Substitutions in a minibinder against a DUF1934 protein

The target is a DUF1934 domain-containing protein from Insulibacter thermoxylanivorax.

Target sequence: MSQRLPVNIKLVSIWDDEQIEQDYKGELYQKGSIVYVRYTEQDEQGGMTRTVVKLSEREIKIMRRGEIESEQTFVLHHKRKGHHRTPAGTLPIVTDTRSMRLEQQNGRWTAAWSYILYVADEPAGTFNLKLNIQEEAI

Starting binder: NIKLLEKVIRTFKRILLAVLRRKAKKSKDPEEKKQFEEAVKKIEKVKTPEEAFEVLYKEPAVTPELIKLAYLMLELFLYEAGLTLKDLNQ

This is the structural model for those sequences.
């Protein structure tokens, strides 16, 4: 049975030719072939968002609670409905996932995916994301 | 960062155009539809912030509610890219 593992997380976001890296410390929990990773995002004003990423063979799901409340589901070659809420308001969104690759090696998990983001039924942009998860060294 | 700000402004323009085009498509009133379509044409021609301000302030189809919606969409877009609007004020 799995236990919660402390992990270092690097999220790489690519928008056109811009690359932004975000680093987090969090916990990983594995149940069978499904991996859950959770971490906290904190903005410059101290607002906190608790993020859970579910990685499975056919699906990546990102769920956020706190300053940002959102649900995004990525299924290769499918459009999936979600939402994104901030203190300023709530938006319905759709993700159209174009590529997805999940890999696991001893103590390392990698997810890479590409999607088109739709807001108000219009394509708003294309994003490439990579999530690198590494078990913390003792 | 001048290049990042320019990219964000282009993204806001694209978002605003997308919202207006959808409003035009969904409108059942020919006069209202024409107002949205005319706003689209004027915004497509905007090249400077001064021109943008003039269009956003004077066009009847560009309401405060529509601008707020476009702003929320921009915030989401930047968040998906790992950015915030505060990153632009540096």
């Amino acid at each position: 049975m799995s236990q919660r593992l402390p992990v270092n997380i690097k999220l790489v976001s690519i928008w056109d030719d811009e690359q932004i890296e975000q680093d987090y410390k969090g916990e990983l929990y594995q149940k069978g072939s499904i991996v859950y990773v959770r971490y906290t995002e904190q903005d410059e004003q101290g607002g906190m968002t608790r993020t859970v990423v579910k990685l499975s063979e056919r699906e990546i799901k990102i769920m956020r609670r706190g300053e940002i409340e959102s649900e995004q589901t990525f299924v290769l070659h499918h459009k999936r409905k979600g939402h994104h809420r901030t203190p300023a308001g709530t938006l319905p969104i759709v993700t159209d996932t174009r590529s997805m690759r999940l890999e696991q090696q001893n103590g390392r998990w990698t997810a890479a995916w590409s999607y088109i983001l739709y807001v108000a039924d219009e394509p708003a942009g294309t994003f490439n994301l990579k999530l690198n998860i590494q078990e913390e060294a003792i | 960062n001048i290049k990042l700000l320019e990219k964000v402004i282009r993204t806001f323009k694209r978002i605003l155009l997308a919202v207006l085009r959808r409003k035009a498509k969904k409108s059942k009133d020919p006069e209202e539809k024409k107002q949205f379509e005319e706003a689209v044409k004027k915004i497509e021609k905007v090249k400077t912030p001064e021109e943008a301000f003039e269009v956003l302030y004077k066009e009847p189809a560009v309401t405060p509610e529509l601008i707020k919606l476009a702003y929320l969409m921009l915030e989401l877009f930047l968040y998906e890219a790992g950015l915030t609007l505060k990153d632009l004020n540096q």

All structures and binding outcomes here are computed predictions, not measurements.

1. The reference is the best design so far, initially the starting binder. K7F/R22W replaces two of its helix 1 residues: Lys7 packs against target Trp15 and Glu18 and pairs with Asp17, while Arg22 forms a salt bridge with target Asp121. For this variant, predicted binding strength shrinks sharply. No reliable pose emerges, so losing two charge pairs and adding bulk are only possible explanations.

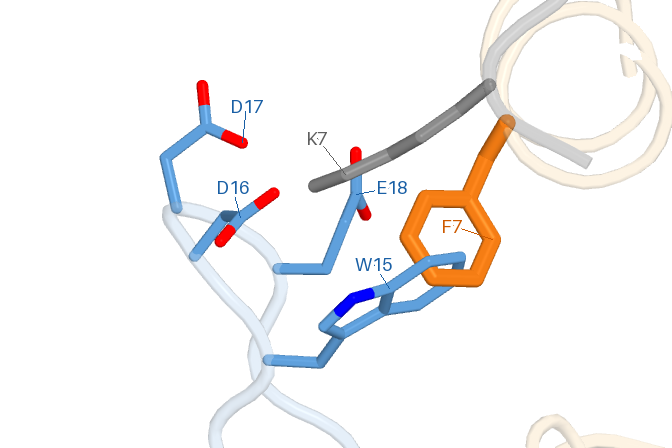
K7F laid onto the reference pose near target Trp15, Asp16, Asp17 and Glu18, with the old side chain gray, the new one orange and target residues blue. Here and below, any dashes link polar atoms that lie close in one sampled model; the text follows the consensus of the predictions, so the two can differ.

2. E80M alters binder Glu80 in helix 4, which hydrogen-bonds to target Gln72 and Tyr115 and rests against Phe127. Carrying it, the modelled complex appears less stable than the reference. Methionine touches Gln72 and Phe127 without the hydrogen bonds, and this particular side chain may offer too little in exchange.

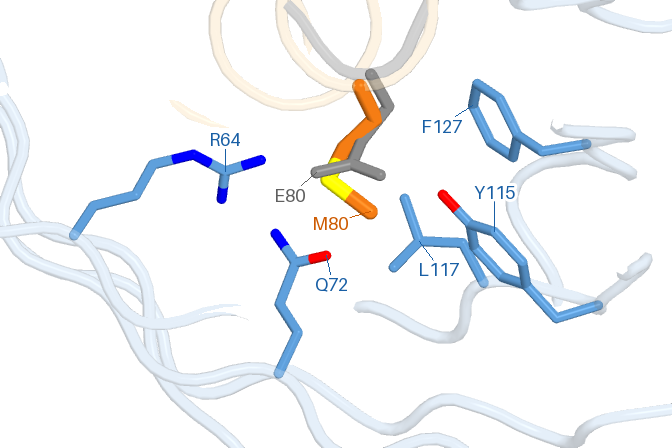
E80M with target Gln72, Tyr115 and Phe127.

3. Y79M replaces binder Tyr79, also in helix 4, which hydrogen-bonds to target Glu41 and Arg64 and packs against Arg64, Ile68 and His84. This variant is predicted to be a weaker binder. Methionine keeps only the packing on Arg64 and His84, suggesting that the site favors tyrosine's combination of a broad ring and a polar tip.

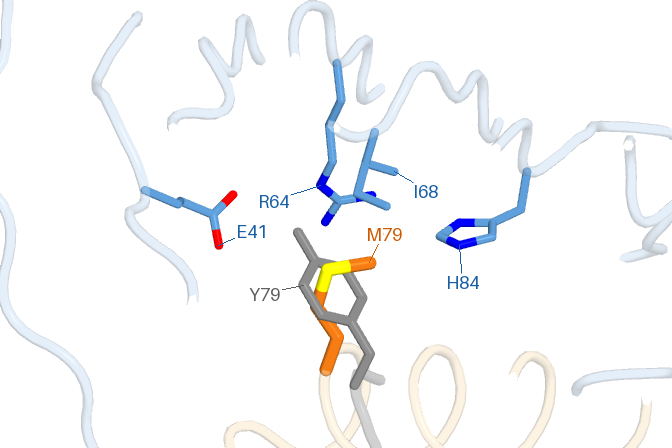
Y79M with target Glu41, Arg64, Ile68 and His84.

4. T11L enlarges binder Thr11 in helix 1, which lies against target Trp15. The computed verdict is an equivalent binder, and the reference stays. Leucine touches the same tryptophan and finds no new partner, so its extra nonpolar surface apparently adds little.

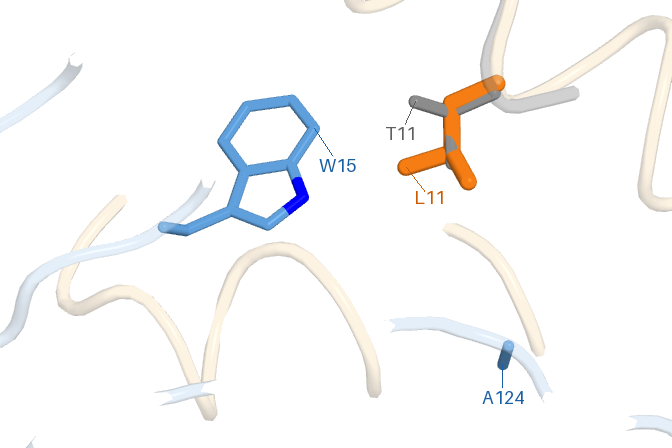
T11L with target Trp15 and Ala124.

5. T11L/Y79M combines the last two substitutions, changing the binder residues that meet target Trp15 and the Glu41/Arg64 site. The variant is expected to bind more loosely. Its pose is too uncertain to read, but the separate variants point to the loss of binder Tyr79 as the likely cause.

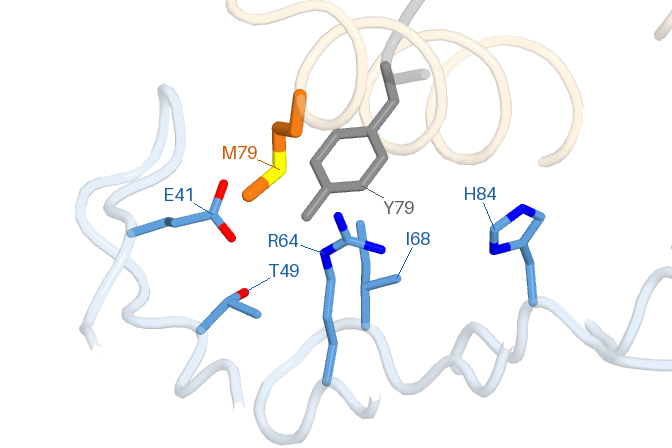
Y79M, from the double variant, with target Glu41, Thr49, Arg64, Ile68 and His84.

6. R14H/A18I changes helix 1, where binder Arg14 hydrogen-bonds to the backbone of target Ala124 and binder Ala18 touches target Glu122. Predicted binding strength persists, and neither substitution is kept. Histidine makes no lasting contact, isoleucine still touches Glu122, and binder Gln90 gains a hydrogen bond to target Glu44. The arginine's bond seems dispensable, or its loss is offset.

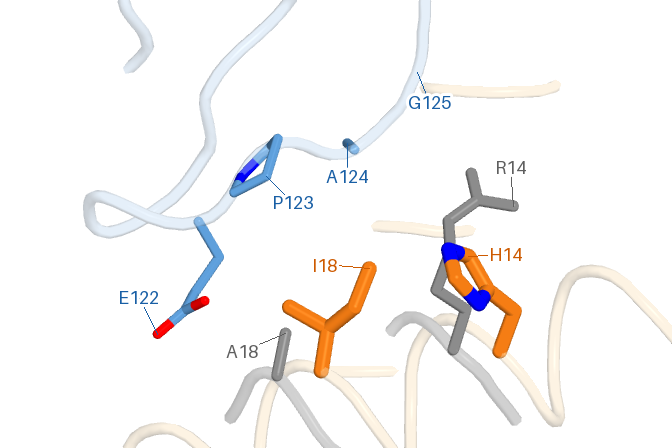
R14H/A18I with target Glu122, Pro123, Ala124 and Gly125.

7. K7H/E80Y replaces binder Lys7, the partner of target Asp17, and binder Glu80, the partner of target Gln72 and Tyr115. The modelled complex appears as stable as the reference, which stays. Histidine loses the salt bridge but packs on target Trp15, Asp16 and Glu18. Tyrosine hydrogen-bonds to target His84 and touches Gln72, Leu117 and Phe127, so new contacts may balance those surrendered.

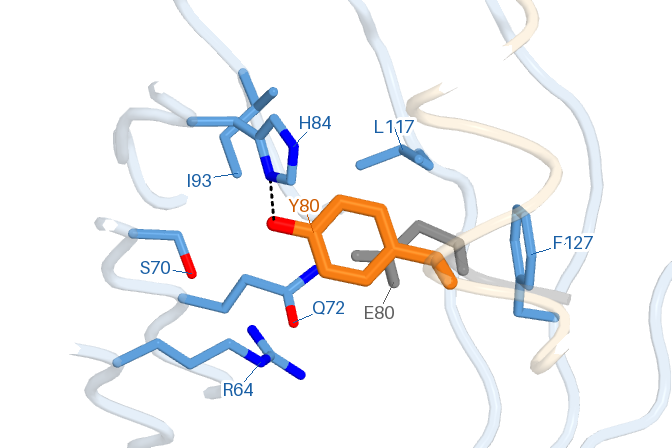
E80Y with target Gln72, His84, Leu117 and Phe127.

8. M73W replaces binder Met73 in helix 4, which packs against target Leu91 and Val119. This variant is predicted to be a much stronger binder and becomes the reference. Tryptophan has the same two partners, while binder Ile15 and Ala18 now also reach target Val119, and binder Arg14 packs on target Ala124. The large, rigid ring probably covers this hydrophobic strand surface more fully and may help seat helix 1.

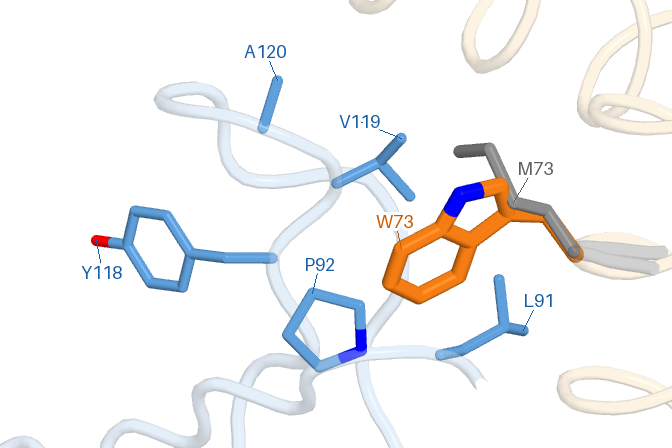
M73W with target Leu91, Val119 and Ala120.

9. A18G/G82K alters binder Ala18, now against target Val119 and Glu122, and binder Gly82, a loop residue that only grazes target Ser13, Ile20 and Gln22. The computed verdict is a severely impaired binder. Position 18 nearly loses contact, although the lysine packs on target Ile20 and Gln22 and pairs with Glu41. Glycine may destabilize helix 1, or lysine may strain a loop that needs glycine's flexibility; this pair cannot separate the two.

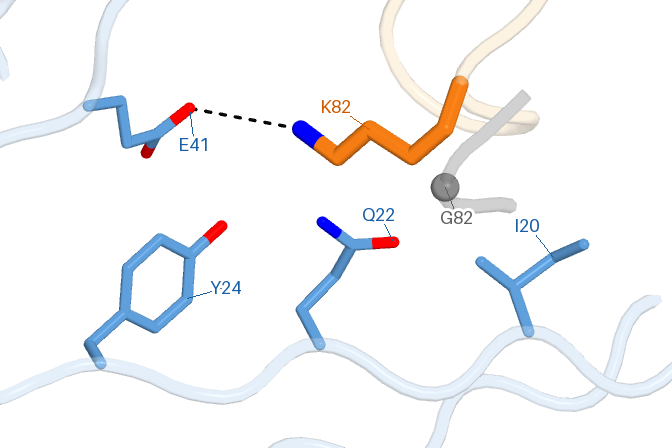
G82K with target Ile20, Gln22, Tyr24 and Glu41.

10. K3V changes binder Lys3, near the start of helix 1 and without a stable target contact. The variant is expected to bind just like the reference and is not kept. Valine makes no stable contact either, which probably explains the indifference.

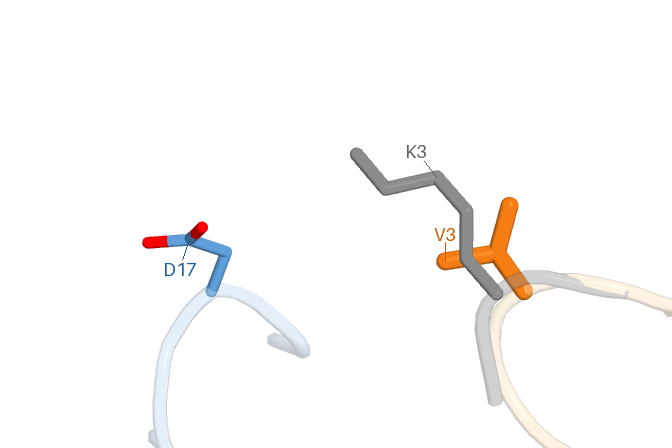
K3V with target Asp17.

11. E80V puts a short, branched side chain in place of binder Glu80, still bonded to target Gln72 and Tyr115 and touching Phe127. Predicted binding strength holds, and the reference stays. Valine keeps only the Phe127 contact, so the hydrogen bonds appear inessential here. The contacts do not explain why methionine fares worse, though it was tested before M73W.

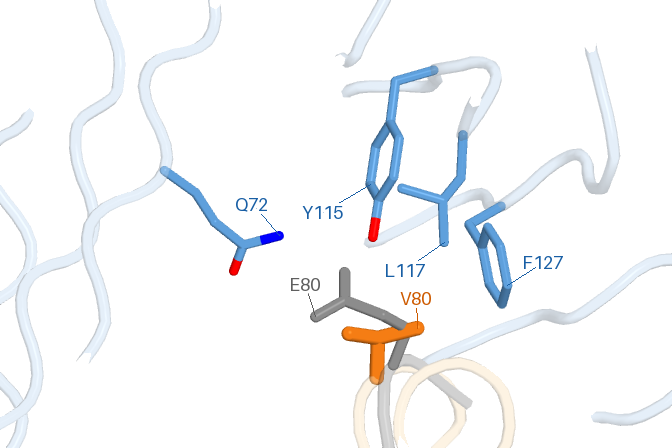
E80V with target Gln72, Tyr115, Leu117 and Phe127.

12. F77I/E80I changes binder Glu80 again, along with binder Phe77 in helix 4, which packs on target Trp15, Leu117, Val119, Ala124 and Phe127. The modelled complex appears about as stable as the reference, and neither substitution is kept. Binder Ile77 retains target Trp15, Leu117 and Phe127, while binder Ile80 touches Phe127 and makes a backbone hydrogen bond with target Ser13. In this pairing, an aliphatic side chain seems sufficient at position 77.

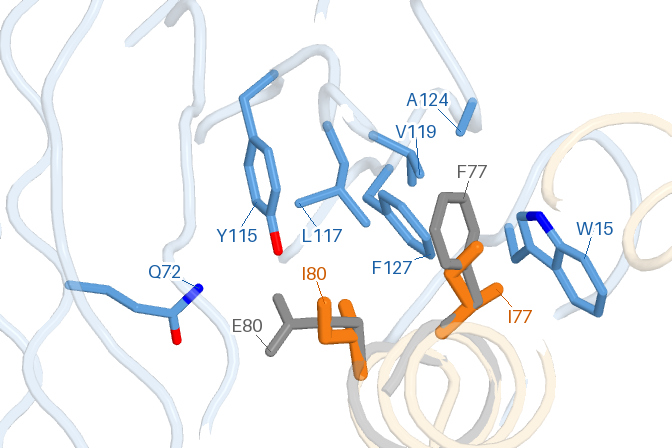
F77I/E80I with target Trp15, Leu117, Val119 and Phe127.

13. V46T/L76F alters binder Val46, a loop residue with no steady target contact, and binder Leu76 in helix 4, which packs on target His84, Leu91, Ile93 and Leu117. This variant is predicted to be a stronger binder and becomes the reference. Phenylalanine keeps all four partners and adds target Val119, while threonine stays out of contact. In helix 1, binder Lys3, Leu4 and Lys7 gain contacts with target Glu18, Ile20 and Asp16, respectively. Fuller hydrophobic packing is a plausible reason, but neither substitution is tested alone.

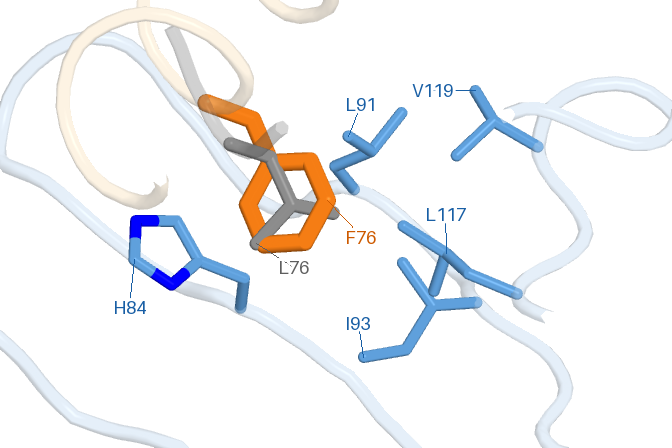
L76F with target His84, Leu91, Ile93, Leu117 and Val119.

14. R14Y/R22Y replaces binder Arg14, now bonded to the backbone of target Pro123, and binder Arg22, which bonds to the backbone of target Ala120 and pairs with Glu122. The computed verdict is an impaired binder. Binder Tyr14 has no lasting contact, and Tyr22 merely packs on target Ala120 and Asp121. Losing positive charge beside this acidic stretch may be the cost. Since R14H/A18I is tolerated, suspicion leans toward position 22, without proof.

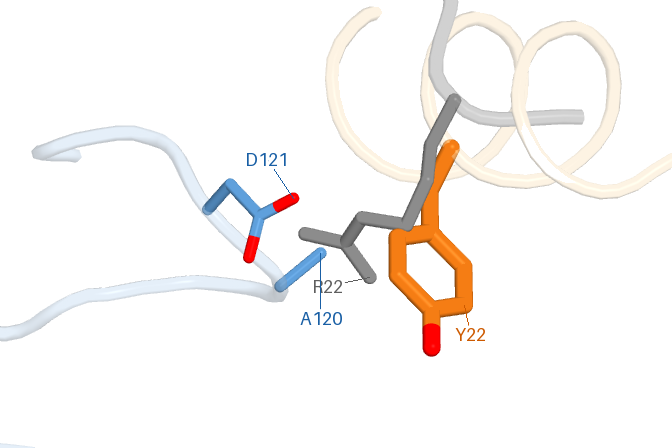
R22Y with target Ala120 and Asp121, the reference binder laid onto the variant's pose.

15. I15E/L72A changes binder Ile15 in helix 1, against target Glu122, and binder Leu72 in helix 4, against target Ala88, Gly89 and Leu91. The variant is expected to bind far more loosely. Alanine only brushes the leucine's partners. Glutamate gains a hydrogen bond to the backbone of target Ala124 but sits against the like-charged Glu122, so lost packing and repulsion may both contribute.

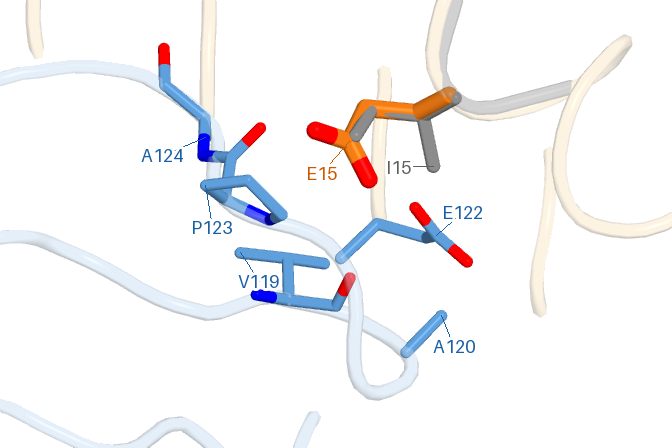
I15E with target Val119, Ala120, Glu122, Pro123 and Ala124.

16. L72S changes binder Leu72 alone, at its contact with target Ala88, Gly89 and Leu91. Predicted binding strength shrinks. Serine hardly reaches target Thr86, Ala88 and Leu91, and binder Lys3, Leu4 and Thr11 also lose contacts. Together with the alanine variant, this suggests that the patch needs a sizeable nonpolar side chain.

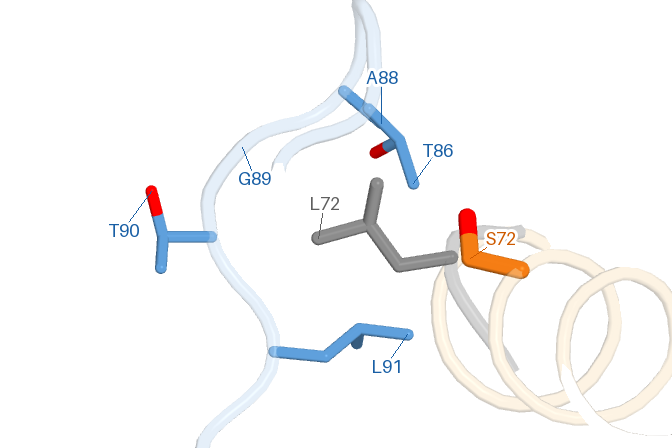
L72S with target Thr86, Ala88, Gly89 and Leu91.

17. L4M/K7H alters binder Leu4, against target Glu18 and Ile20, and binder Lys7, which packs on target Trp15 and pairs with Asp16 and Asp17. The modelled complex appears as stable as the reference, which stays. Methionine adds target Gln19, and histidine trades the salt bridges for a hydrogen bond to Asp16 and packing on Glu18. Again, those salt bridges seem replaceable.

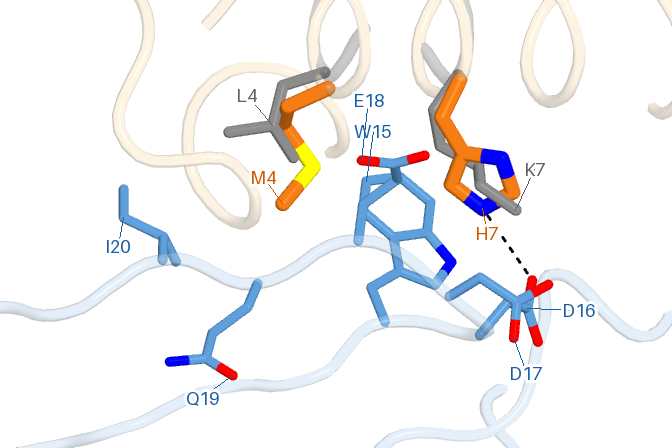
L4M/K7H with target Trp15, Asp16, Asp17, Glu18, Gln19 and Ile20.

The best design overall is variant 13, carrying V46T/M73W/L76F. It has a confidently modelled interface and is predicted to bind far better than the starting binder.

Final binder: NIKLLEKVIRTFKRILLAVLRRKAKKSKDPEEKKQFEEAVKKIEKTKTPEEAFEVLYKEPAVTPELIKLAYLWLEFFLYEAGLTLKDLNQ

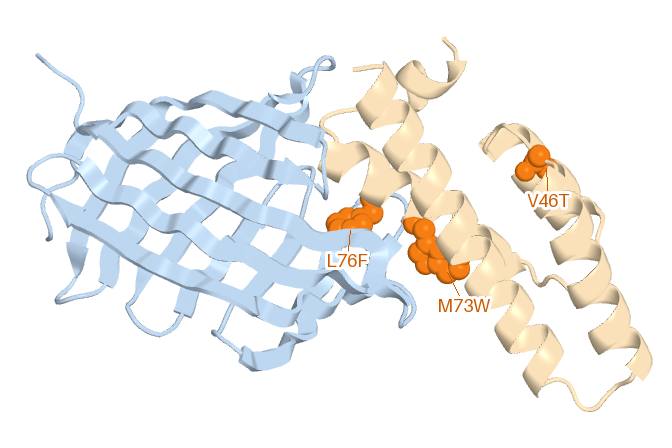
The final complex, with the target pale blue, the binder pale orange and side chains that differ from the start as orange spheres.

The predictions favor large nonpolar side chains on binder helix 4, covering target Leu91, Ile93, Leu117 and Val119. Tryptophan at binder position 73 has the clearest support, and phenylalanine at 76 is favored in combination with V46T. Position 72 wants leucine's bulk against target Ala88, Gly89 and Leu91, and position 79 wants tyrosine's ring and hydroxyl at target Glu41 and Arg64. Position 77 packs on target Trp15 with either phenylalanine or, alongside E80I, isoleucine. Position 80 accepts several side chains, though methionine is disfavored in the starting binder.

On binder helix 1, positions 3, 4, 7 and 11 tolerate some change without predicted gain. The predictions argue against small residues at 72 and methionine at 79. More tentatively, because the evidence comes from paired substitutions, they favor keeping binder Arg22 near target Asp121 and Glu122, and avoiding an acid at binder position 15, glycine at 18 and lysine in place of Gly82.